# Fitting a helical minibinder to the sheet of CyaY

An exposed β-sheet poses an awkward chemical problem. Its nonpolar side chains lie among hydroxyls, amides and charges, so a binder must cover the former without leaving the latter short of partners. The target here was the bacterial iron donor protein CyaY, and the binder was a helical protein of 93 residues. All structures, and all verdicts on whether an edit helped binding, came from computation rather than measurement.

Target sequence: MPRGDFADDNAFRQQVATDLRSLLDQLDEVDADELDPMLTPGTLTIRFESGATYVLSQQTPTHELWLSAELQAWHFVHEDGAWVERDTGEPMTELLGTLISKRLGEPVHLQL

Starting binder: SDEVEELYEEFLEEMEEFYEAAKKDPSDEEIYEKFIRKMDEVQDKYMREFRKLFEENGDDEEDLEEFTFFILFLFSSREDLYEEFEELREESQ

Modelled complex:
Amino acid sequence: MPRGDFADDNAFRQQVATDLRSLLDQLDEVDADELDPMLTPGTLTIRFESGATYVLSQQTPTHELWLSAELQAWHFVHEDGAWVERDTGEPMTELLGTLISKRLGEPVHLQL
Amino acid sequence: SDEVEELYEEFLEEMEEFYEAAKKDPSDEEIYEKFIRKMDEVQDKYMREFRKLFEENGDDEEDLEEFTFFILFLFSSREDLYEEFEELREESQ
């Protein structure tokens, strides 16, 4: 049984779809010249003007969201109603918002 | 690059081996558990090797696109194989 809040894969997939859509909508409010988000089923990509791209994608076998960004990877589990990094407990929205803010040089706040 | 292509070919070979085993006996719980563990190992292996290659070779734009393509392919392939294995298992019951 995978770690986290979901009883089955379908519940996991539904929450991921909802949350990635929400992140897309929030990122669409940022200047399109600096950042271009795109959503495909289970995957949100965030392309920056520099050519760098962040990939946030579902990993159904483990009920996780995986982030590839800045030559690093993070793994988030959904616990107590929030996506948190599985080893440190850092909220995904804070971690991702910080990475994006640093790259753009302006604050970006994400909320799920 | 030659290193990325080699890792990609290794990943495809491992995927094919697991898929062939699952087709042969999709109701075997041991094969399913081994598949899940091996896919985690493969994914970790390629993420580590790719990170090393990128750190050594820099972040030129064409390399960034190649890295992104591989990451997207890796993530989607694991999801596709997991779904196919679950479908094979359900059909065998």
């Amino acid at each position: 049984m995978p770690r986290g809040d979901f009883a089955d894969d379908n519940a996991f997939r539904q929450q991921v779809a909802t949350d990635l859509r929400s992140l897309l909508d929030q990122l669409d409010e940022v200047d399109a010249d600096e950042l271009d988000p795109m959503l495909t089923p289970g995957t949100l990509t965030i392309r920056f003007e520099s050519g760098a791209t962040y990939v946030l994608s579902q990993q159904t076998p483990t009920h996780e969201l995986w982030l590839s960004a800045e030559l690093q990877a993070w793994h988030f589990v959904h616990e107590d109603g929030a996506w948190v990094e599985r080893d440190t407990g850092e909220p995904m929205t804070e971690l991702l918002g910080t990475l994006i803010s640093k790259r753009l040089g302006e604050p970006v706040h994400l909320q799920l | 690059s030659d290193e990325v292509e080699e890792l990609y070919e290794e990943f495809l070979e491992e995927m094919e081996e697991f898929y062939e085993a699952a087709k042969k006996d999709p109701s075997d719980e041991e094969i399913y558990e081994k598949f899940i563990r091996k896919m985690d190992e493969v994914q970790d292996k390629y993420m580590r090797e790719f990170r090393k290659l990128f750190e050594e070779n820099g972040d030129d734009e064409e390399d960034l696109e190649e890295f992104t393509f591989f990451i997207l392919f890796l993530f989607s392939s694991r999801e596709d194989l997991y779904e196919e294995f679950e479908e094979l298992r359900e059909e065998s019951q």

The binder's third helix lay across the target's strands, with its second helix alongside. Each variant was made from the running best and compared with it, and every edit refers to the binder.

## The turn at target Thr60 and the adjoining strands

Variant 1, p.Glu79Ala, removed a carboxylate that hydrogen-bonded to target Gln58 and Thr60, including the Thr60 backbone, and lay against Gln59. The result was a large predicted loss. The binder could no longer be placed with confidence. A methyl group cannot accept hydrogen bonds, and this lone edit suggested that the glutamate anchored the helix.

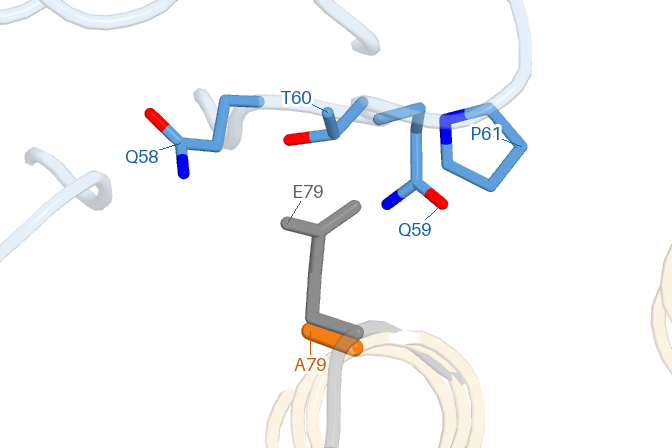
The p.Glu79Ala variant laid onto the earlier pose near target Gln58, Gln59, Thr60 and Pro61, with the old side chain gray, the new one orange and target residues blue. Each close-up shows one of several predicted models, with close polar atoms joined by dashes; the text follows the consensus of the predictions, so the two can differ.

Variant 2 was p.Glu65Gly + p.Phe67Tyr + p.Arg78Lys. Binder Glu65 had formed a salt bridge with target Arg47, Phe67 had grazed target Ser68, and Arg78 had brushed target Gln59, Pro61, Thr62 and Trp66. This was a better predicted binder and became the running best. Gly65 gave up the bridge, but Tyr67 rested on target Leu71, while Lys78, Ile36 and Met39 gathered against target Pro61. The added nonpolar packing may have outweighed an exposed ion pair.

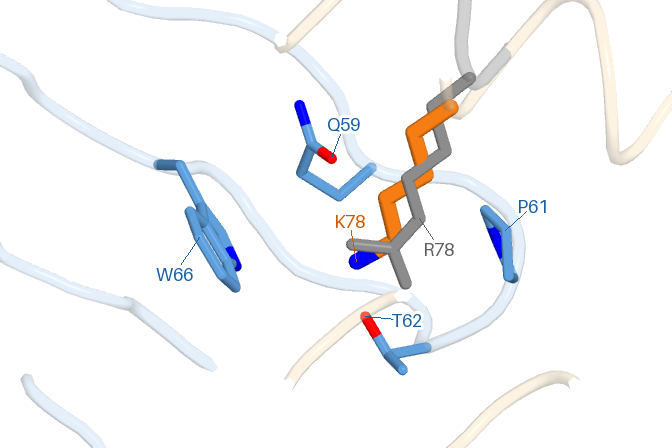
The p.Arg78Lys edit beside target Gln59, Pro61, Thr62 and Trp66.

Variant 3, p.Glu33Arg + p.Ile71Leu + p.Glu79Gln, changed a residue with no steady contact, an isoleucine lying on target Val55 and Ser68, and the glutamate bonded to target Thr60. It underperformed badly in silico, and no reliable pose emerged. Glutamine keeps the length of glutamate but loses the charge and trades an acceptor for a donor. That may have disrupted the anchor, although the other edits could have contributed.

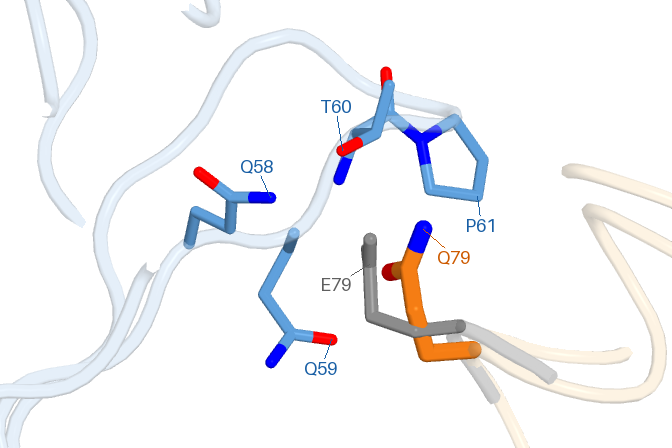
The p.Glu79Gln edit, with the variant laid onto the earlier pose, near target Gln58, Gln59, Thr60 and Pro61.

## The face around target Val55 and Trp66

Variant 4 was p.Leu64Lys + p.Thr68Ser + p.Ile71Leu. The old residues had, respectively, skimmed target Ala52, rested on Thr53, and covered Val55 and Ser68. The combination was predicted to be deleterious. Lys64 paired with target Glu70 and lay on Leu71, but approached the like charge of Arg103. The new serine hydrogen-bonded to target Ser68 and the Thr53 backbone, while the new leucine lost target Val55. Moving the isoleucine's branch outward may have cost more packing than the polar contacts repaid.

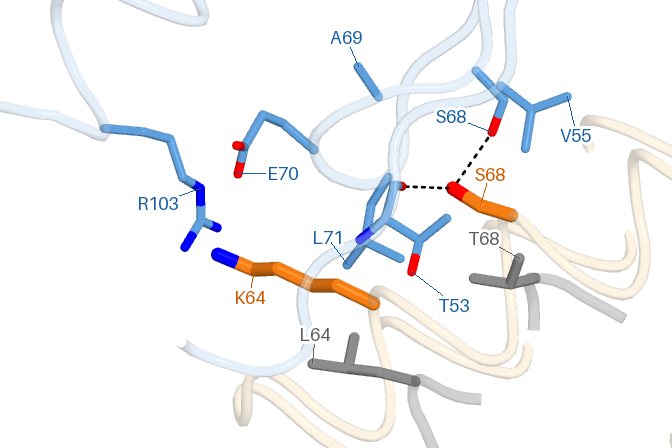
The p.Leu64Lys and p.Thr68Ser edits among target Thr53, Val55, Ser68, Ala69, Glu70, Leu71 and Arg103.

In variant 5, p.Ile71Leu + p.Phe75Trp, the same isoleucine was replaced along with a ring that covered target Val55, Ser57 and Trp66. It was inferior by the score. The indole kept those partners and added target Ser68, but the leucine again left Val55, and binder Asp40 lost a salt bridge to target Arg86. The recurring leucine was a suspect, though the edits were not separated.

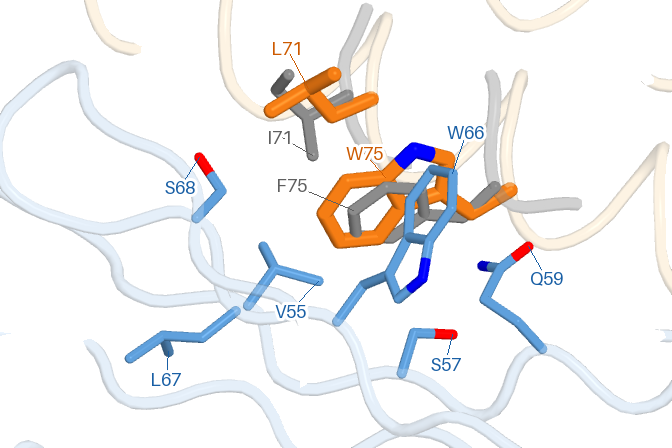
The p.Phe75Trp and p.Ile71Leu edits over target Val55, Ser57, Gln59, Trp66, Leu67 and Ser68.

Variant 6 was p.Gln43Val + p.Thr68Leu + p.Lys78Ser. Binder Gln43 had hydrogen-bonded to target Gln59 and leaned on Trp66, while Thr68 and Lys78 had touched target Thr53 and Pro61, respectively. A predicted loss followed. Valine kept only Trp66, leucine stayed on Thr53, and serine exchanged Pro61 for a hydrogen bond to Gln59. Putting hydrocarbon in place of two polar side chains may have suited this partly polar face poorly.

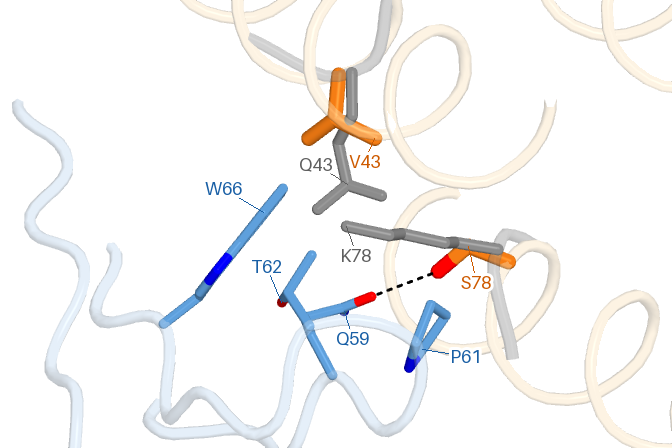
The p.Lys78Ser and p.Gln43Val edits near target Gln59, Pro61, Thr62 and Trp66.

Variant 7, p.Gln43Met + p.Glu79Asn, altered the binder's partners for target Gln59 and Trp66 and for the Thr60 turn. It was a much poorer predicted binder. Methionine retained Trp66 without the hydrogen bond, and asparagine only brushed target Ser57, Gln58 and Gln59. Binder Tyr82 also lost its bond to target Asp9. The shorter, neutral amide probably could not hold the turn.

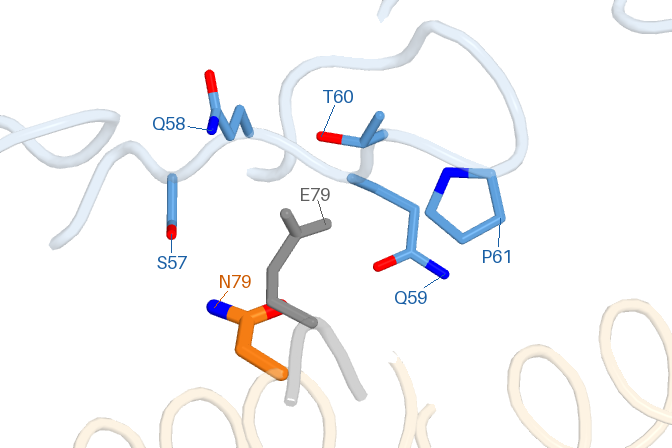
The p.Glu79Asn edit beside target Ser57, Gln58, Gln59, Thr60 and Pro61.

Variant 8 was p.Arg51Val + p.Phe75Ala + p.Lys78Glu. The arginine had lain on target Leu71, the phenylalanine on Val55, Ser57 and Trp66, and the lysine on Pro61. The predicted loss was large. Valine scarcely reached Leu71, alanine kept only Trp66, and glutamate merely grazed Gln59. Stripping the ring from the middle of the interface was a plausible cause, but all three positions lost packing.

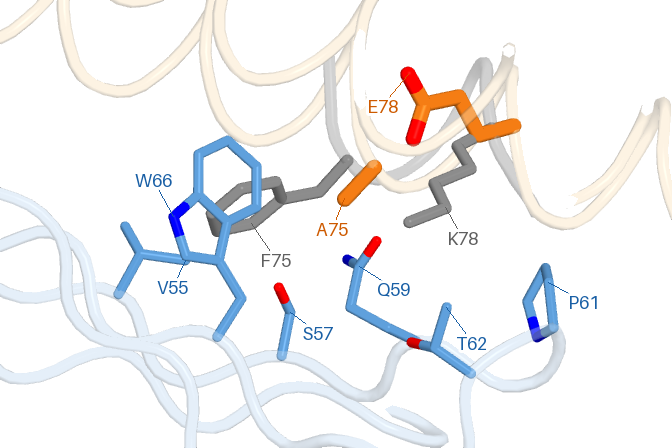
The p.Phe75Ala and p.Lys78Glu edits near target Val55, Ser57, Gln59, Pro61, Thr62 and Trp66.

Variant 9 was p.Met47Glu + p.Glu61Asp + p.Phe75Trp. Binder Met47 had touched target Trp66 and Ala73, Glu61 had paired with target Arg47, and Phe75 had covered target Val55, Ser57 and Trp66. It outperformed the running best in silico and replaced it. Glu47 made little contact, but the indole spread over target Ser57, Trp66, Leu67 and Ser68. Asp61 hydrogen-bonded to target Ser50, paired with Arg103 and formed a backbone-to-backbone bond with Ala52. Either the broader ring or the reseated acid could explain the gain. Tryptophan was evidently acceptable in this setting, with binder Ile71 intact.

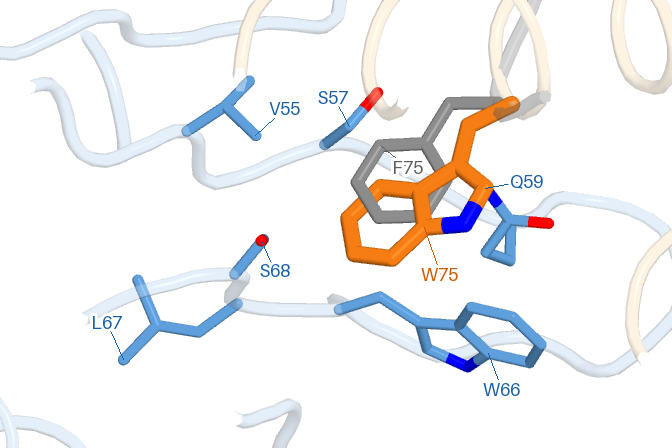
The p.Phe75Trp edit over target Val55, Ser57, Gln59, Trp66, Leu67 and Ser68.

## The rim around target Pro61

Variant 10, p.Glu62Tyr + p.Tyr82Thr, replaced a glutamate that skimmed target Ser50 and Gly51, and a tyrosine that bonded to target Asp9 and lay on Thr60 and Pro61. It was far inferior by the score, with no dependable pose. Threonine has a hydroxyl but lacks both the reach and the flat face of tyrosine. This probably mattered, though the added bulk at position 62 could also have interfered.

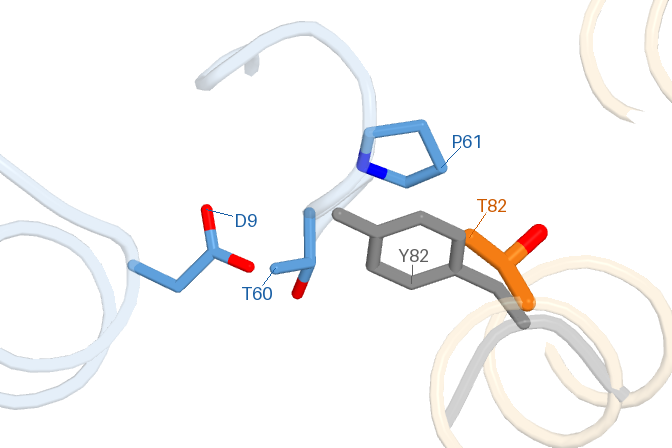
The p.Tyr82Thr edit, with the variant laid onto the earlier pose, near target Asp9, Thr60 and Pro61.

Variant 11, p.Lys34Glu + p.Glu86Met, changed two residues without steady target contacts. The pair was predicted to be beneficial and was carried forward. Neither new residue engaged the target, so the contacts did not explain the gain.

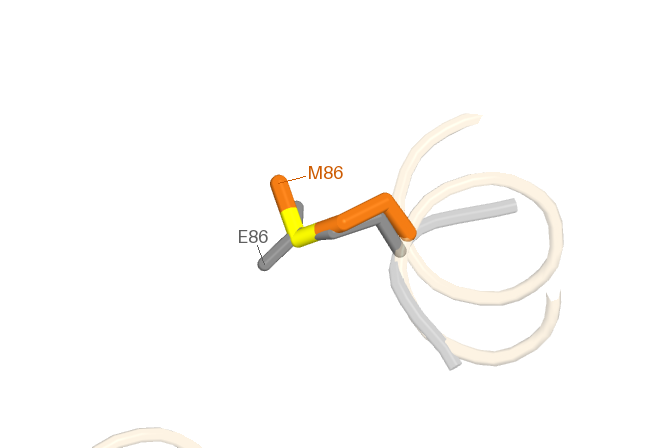
The p.Glu86Met edit, with no target residue close enough to be drawn.

Variant 12, p.Lys78Ala, removed a lysine that by then hydrogen-bonded to target Gln59. This edit alone gave a predicted gain and a new running best. Alanine made no steady contact, so the bond was dispensable. Alanine favors helices, and fixing a flexible lysine in place costs entropy, either of which might account for the result.

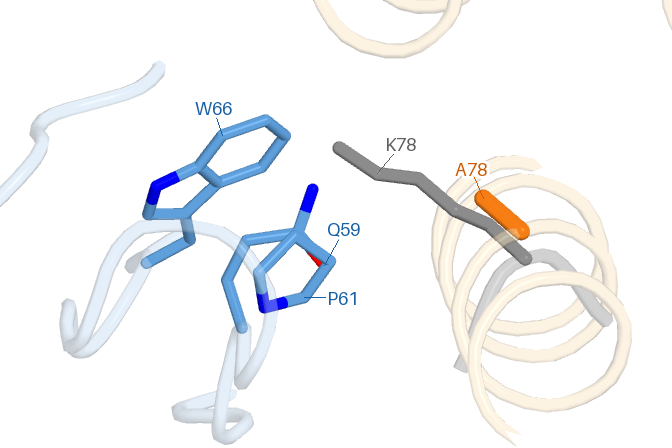
The p.Lys78Ala edit near target Gln59, Pro61 and Trp66.

## Along the sheet from target Thr60 to Glu70

Variant 13 was p.Trp75Ile + p.Glu79Thr. The indole had covered target Trp66, Leu67 and Ser68, and the carboxylate had bonded to Gln58 and Thr60. It underperformed in silico. Isoleucine retained only Trp66, and threonine made no steady contact. Both were probably too short for their roles, and a new salt bridge from binder Asp44 to target Arg86 did not make up the difference.

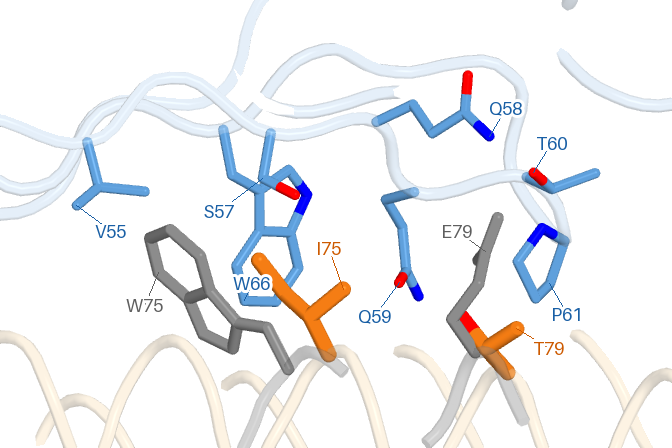
The p.Trp75Ile and p.Glu79Thr edits near target Val55, Ser57, Gln58, Gln59, Thr60, Pro61 and Trp66.

Variant 14 was p.Gln43Val + p.Leu64Lys + p.Phe69Glu. Binder Gln43 had rested on target Trp66 and Leu64 on target Glu70 and Leu71, while Phe69 had no steady contact. It was predicted to be strongly deleterious. Valine kept Trp66, lysine paired with Glu70 near Arg103, and Glu69 stayed clear of the target. Binder Phe54, Thr68 and Leu72 each lost some packing. Replacing a phenylalanine with a charge may have unsettled the binder's own fold, but the contacts did not establish this.

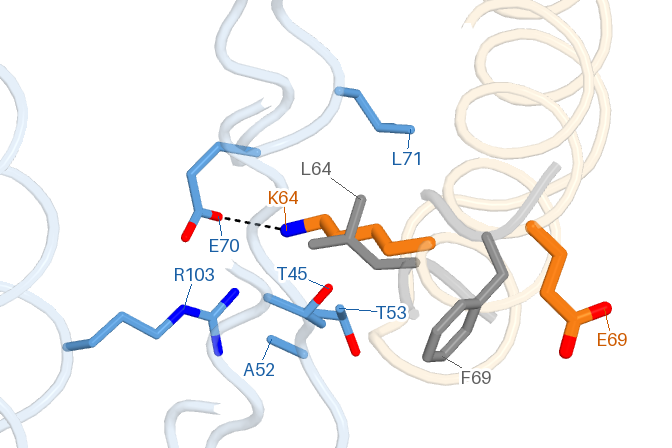
The p.Leu64Lys and p.Phe69Glu edits near target Thr45, Ala52, Thr53, Glu70, Leu71 and Arg103.

Variant 15 was p.Ile71Leu + p.Leu72His + p.Glu79Arg. The old residues had, respectively, grazed target Ser68, lain on Thr43 and Val55, and bonded to Gln58 and Thr60. A much poorer predicted binder resulted. Leucine rested on Ser68, and histidine kept Thr43 and Val55. Arginine left Thr60 and only brushed target Pro41 through Thr43, Ser57 and Gln58. A positively charged donor could hardly replace an acceptor at the turn, making this the likeliest cause.

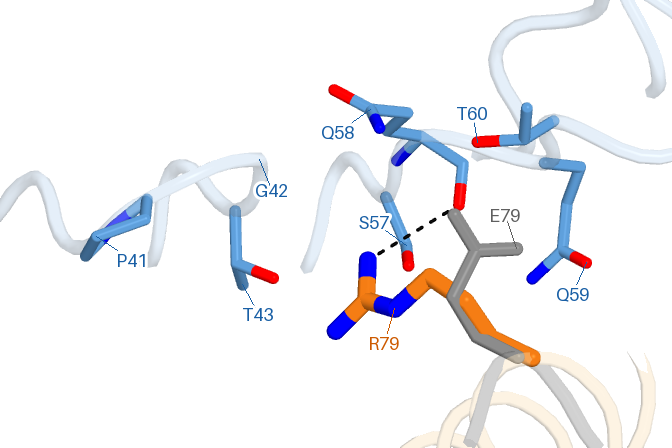
The p.Glu79Arg edit near target Pro41, Gly42, Thr43, Ser57, Gln58, Gln59 and Thr60.

Variant 16 was p.Asp44Val + p.Leu64Lys + p.Thr68Ser. Binder Asp44 had no steady contact, Leu64 lay on target Glu70 and Leu71, and Thr68 covered target Thr53, Tyr54 and Val55 while bonding to the Thr53 backbone. It was superior by the score and was kept. Valine lightly touched target Trp66, His75 and Arg86, and binder Glu47 gained a hydrogen bond to His75. Lysine paired with Glu70, still near Arg103, and serine kept the backbone bond while adding one to target Ser68. These polar contacts may have helped. The same lysine and serine had accompanied p.Ile71Leu in variant 4, casting further suspicion on that leucine, although the background had also changed.

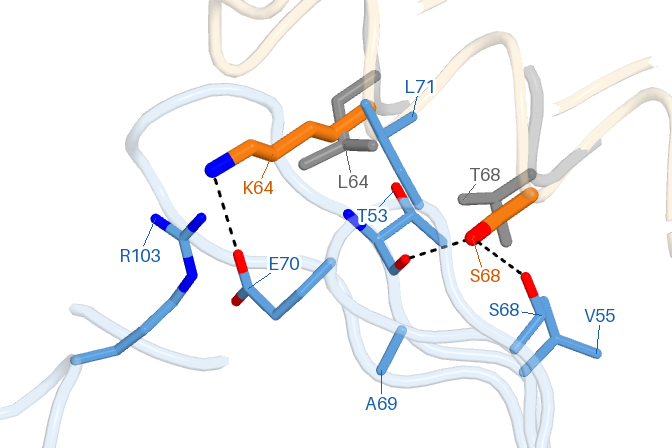
The p.Thr68Ser and p.Leu64Lys edits among target Thr53, Val55, Ser68, Ala69, Glu70, Leu71 and Arg103.

## What the site asks of a binder

Variant 16 was the best design overall, a far better predicted binder than the start, with a confidently modelled interface. It combined the edits of variants 2, 9, 11, 12 and 16.

Final binder: SDEVEELYEEFLEEMEEFYEAAKKDPSDEEIYEEFIRKMDEVQVKYEREFRKLFEENGDDDEDKGEYSFFILFLWSSAEDLYEEFMELREESQ

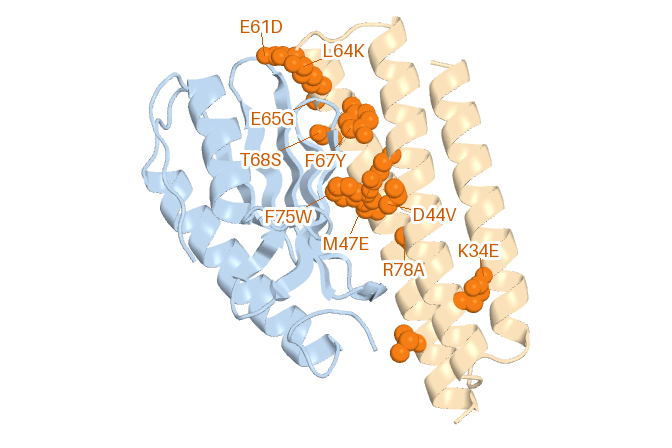
The final complex, with the target pale blue, the binder pale orange and side chains that differ from the start shown as orange spheres.

The predictions favored a third helix held by polar contacts at both ends. At one end, binder Glu79 bonded to target Thr60, and Tyr82 reached target Asp9 while covering Pro61. At the other, Asp61 met target Ser50 and Arg103, Lys64 paired with target Glu70, and a small hydroxyl at position 68 met the target Thr53 backbone. Between them, the favored designs had a large aromatic at position 75 over target Trp66, supported by aliphatic Ile71 and Leu72, with Tyr67 on target Leu71. From the second helix, Gln43 met target Gln59 and Trp66, and Glu47 met target His75. Position 78 needed no more than alanine.

The predictions argued most clearly against replacing binder Glu79, since every substitute appeared in a poorer design. They also disfavored shrinking positions 75 or 82, leucine at 71, a nonpolar residue at 43 and a charge at 69, although each of these was tested only alongside other edits.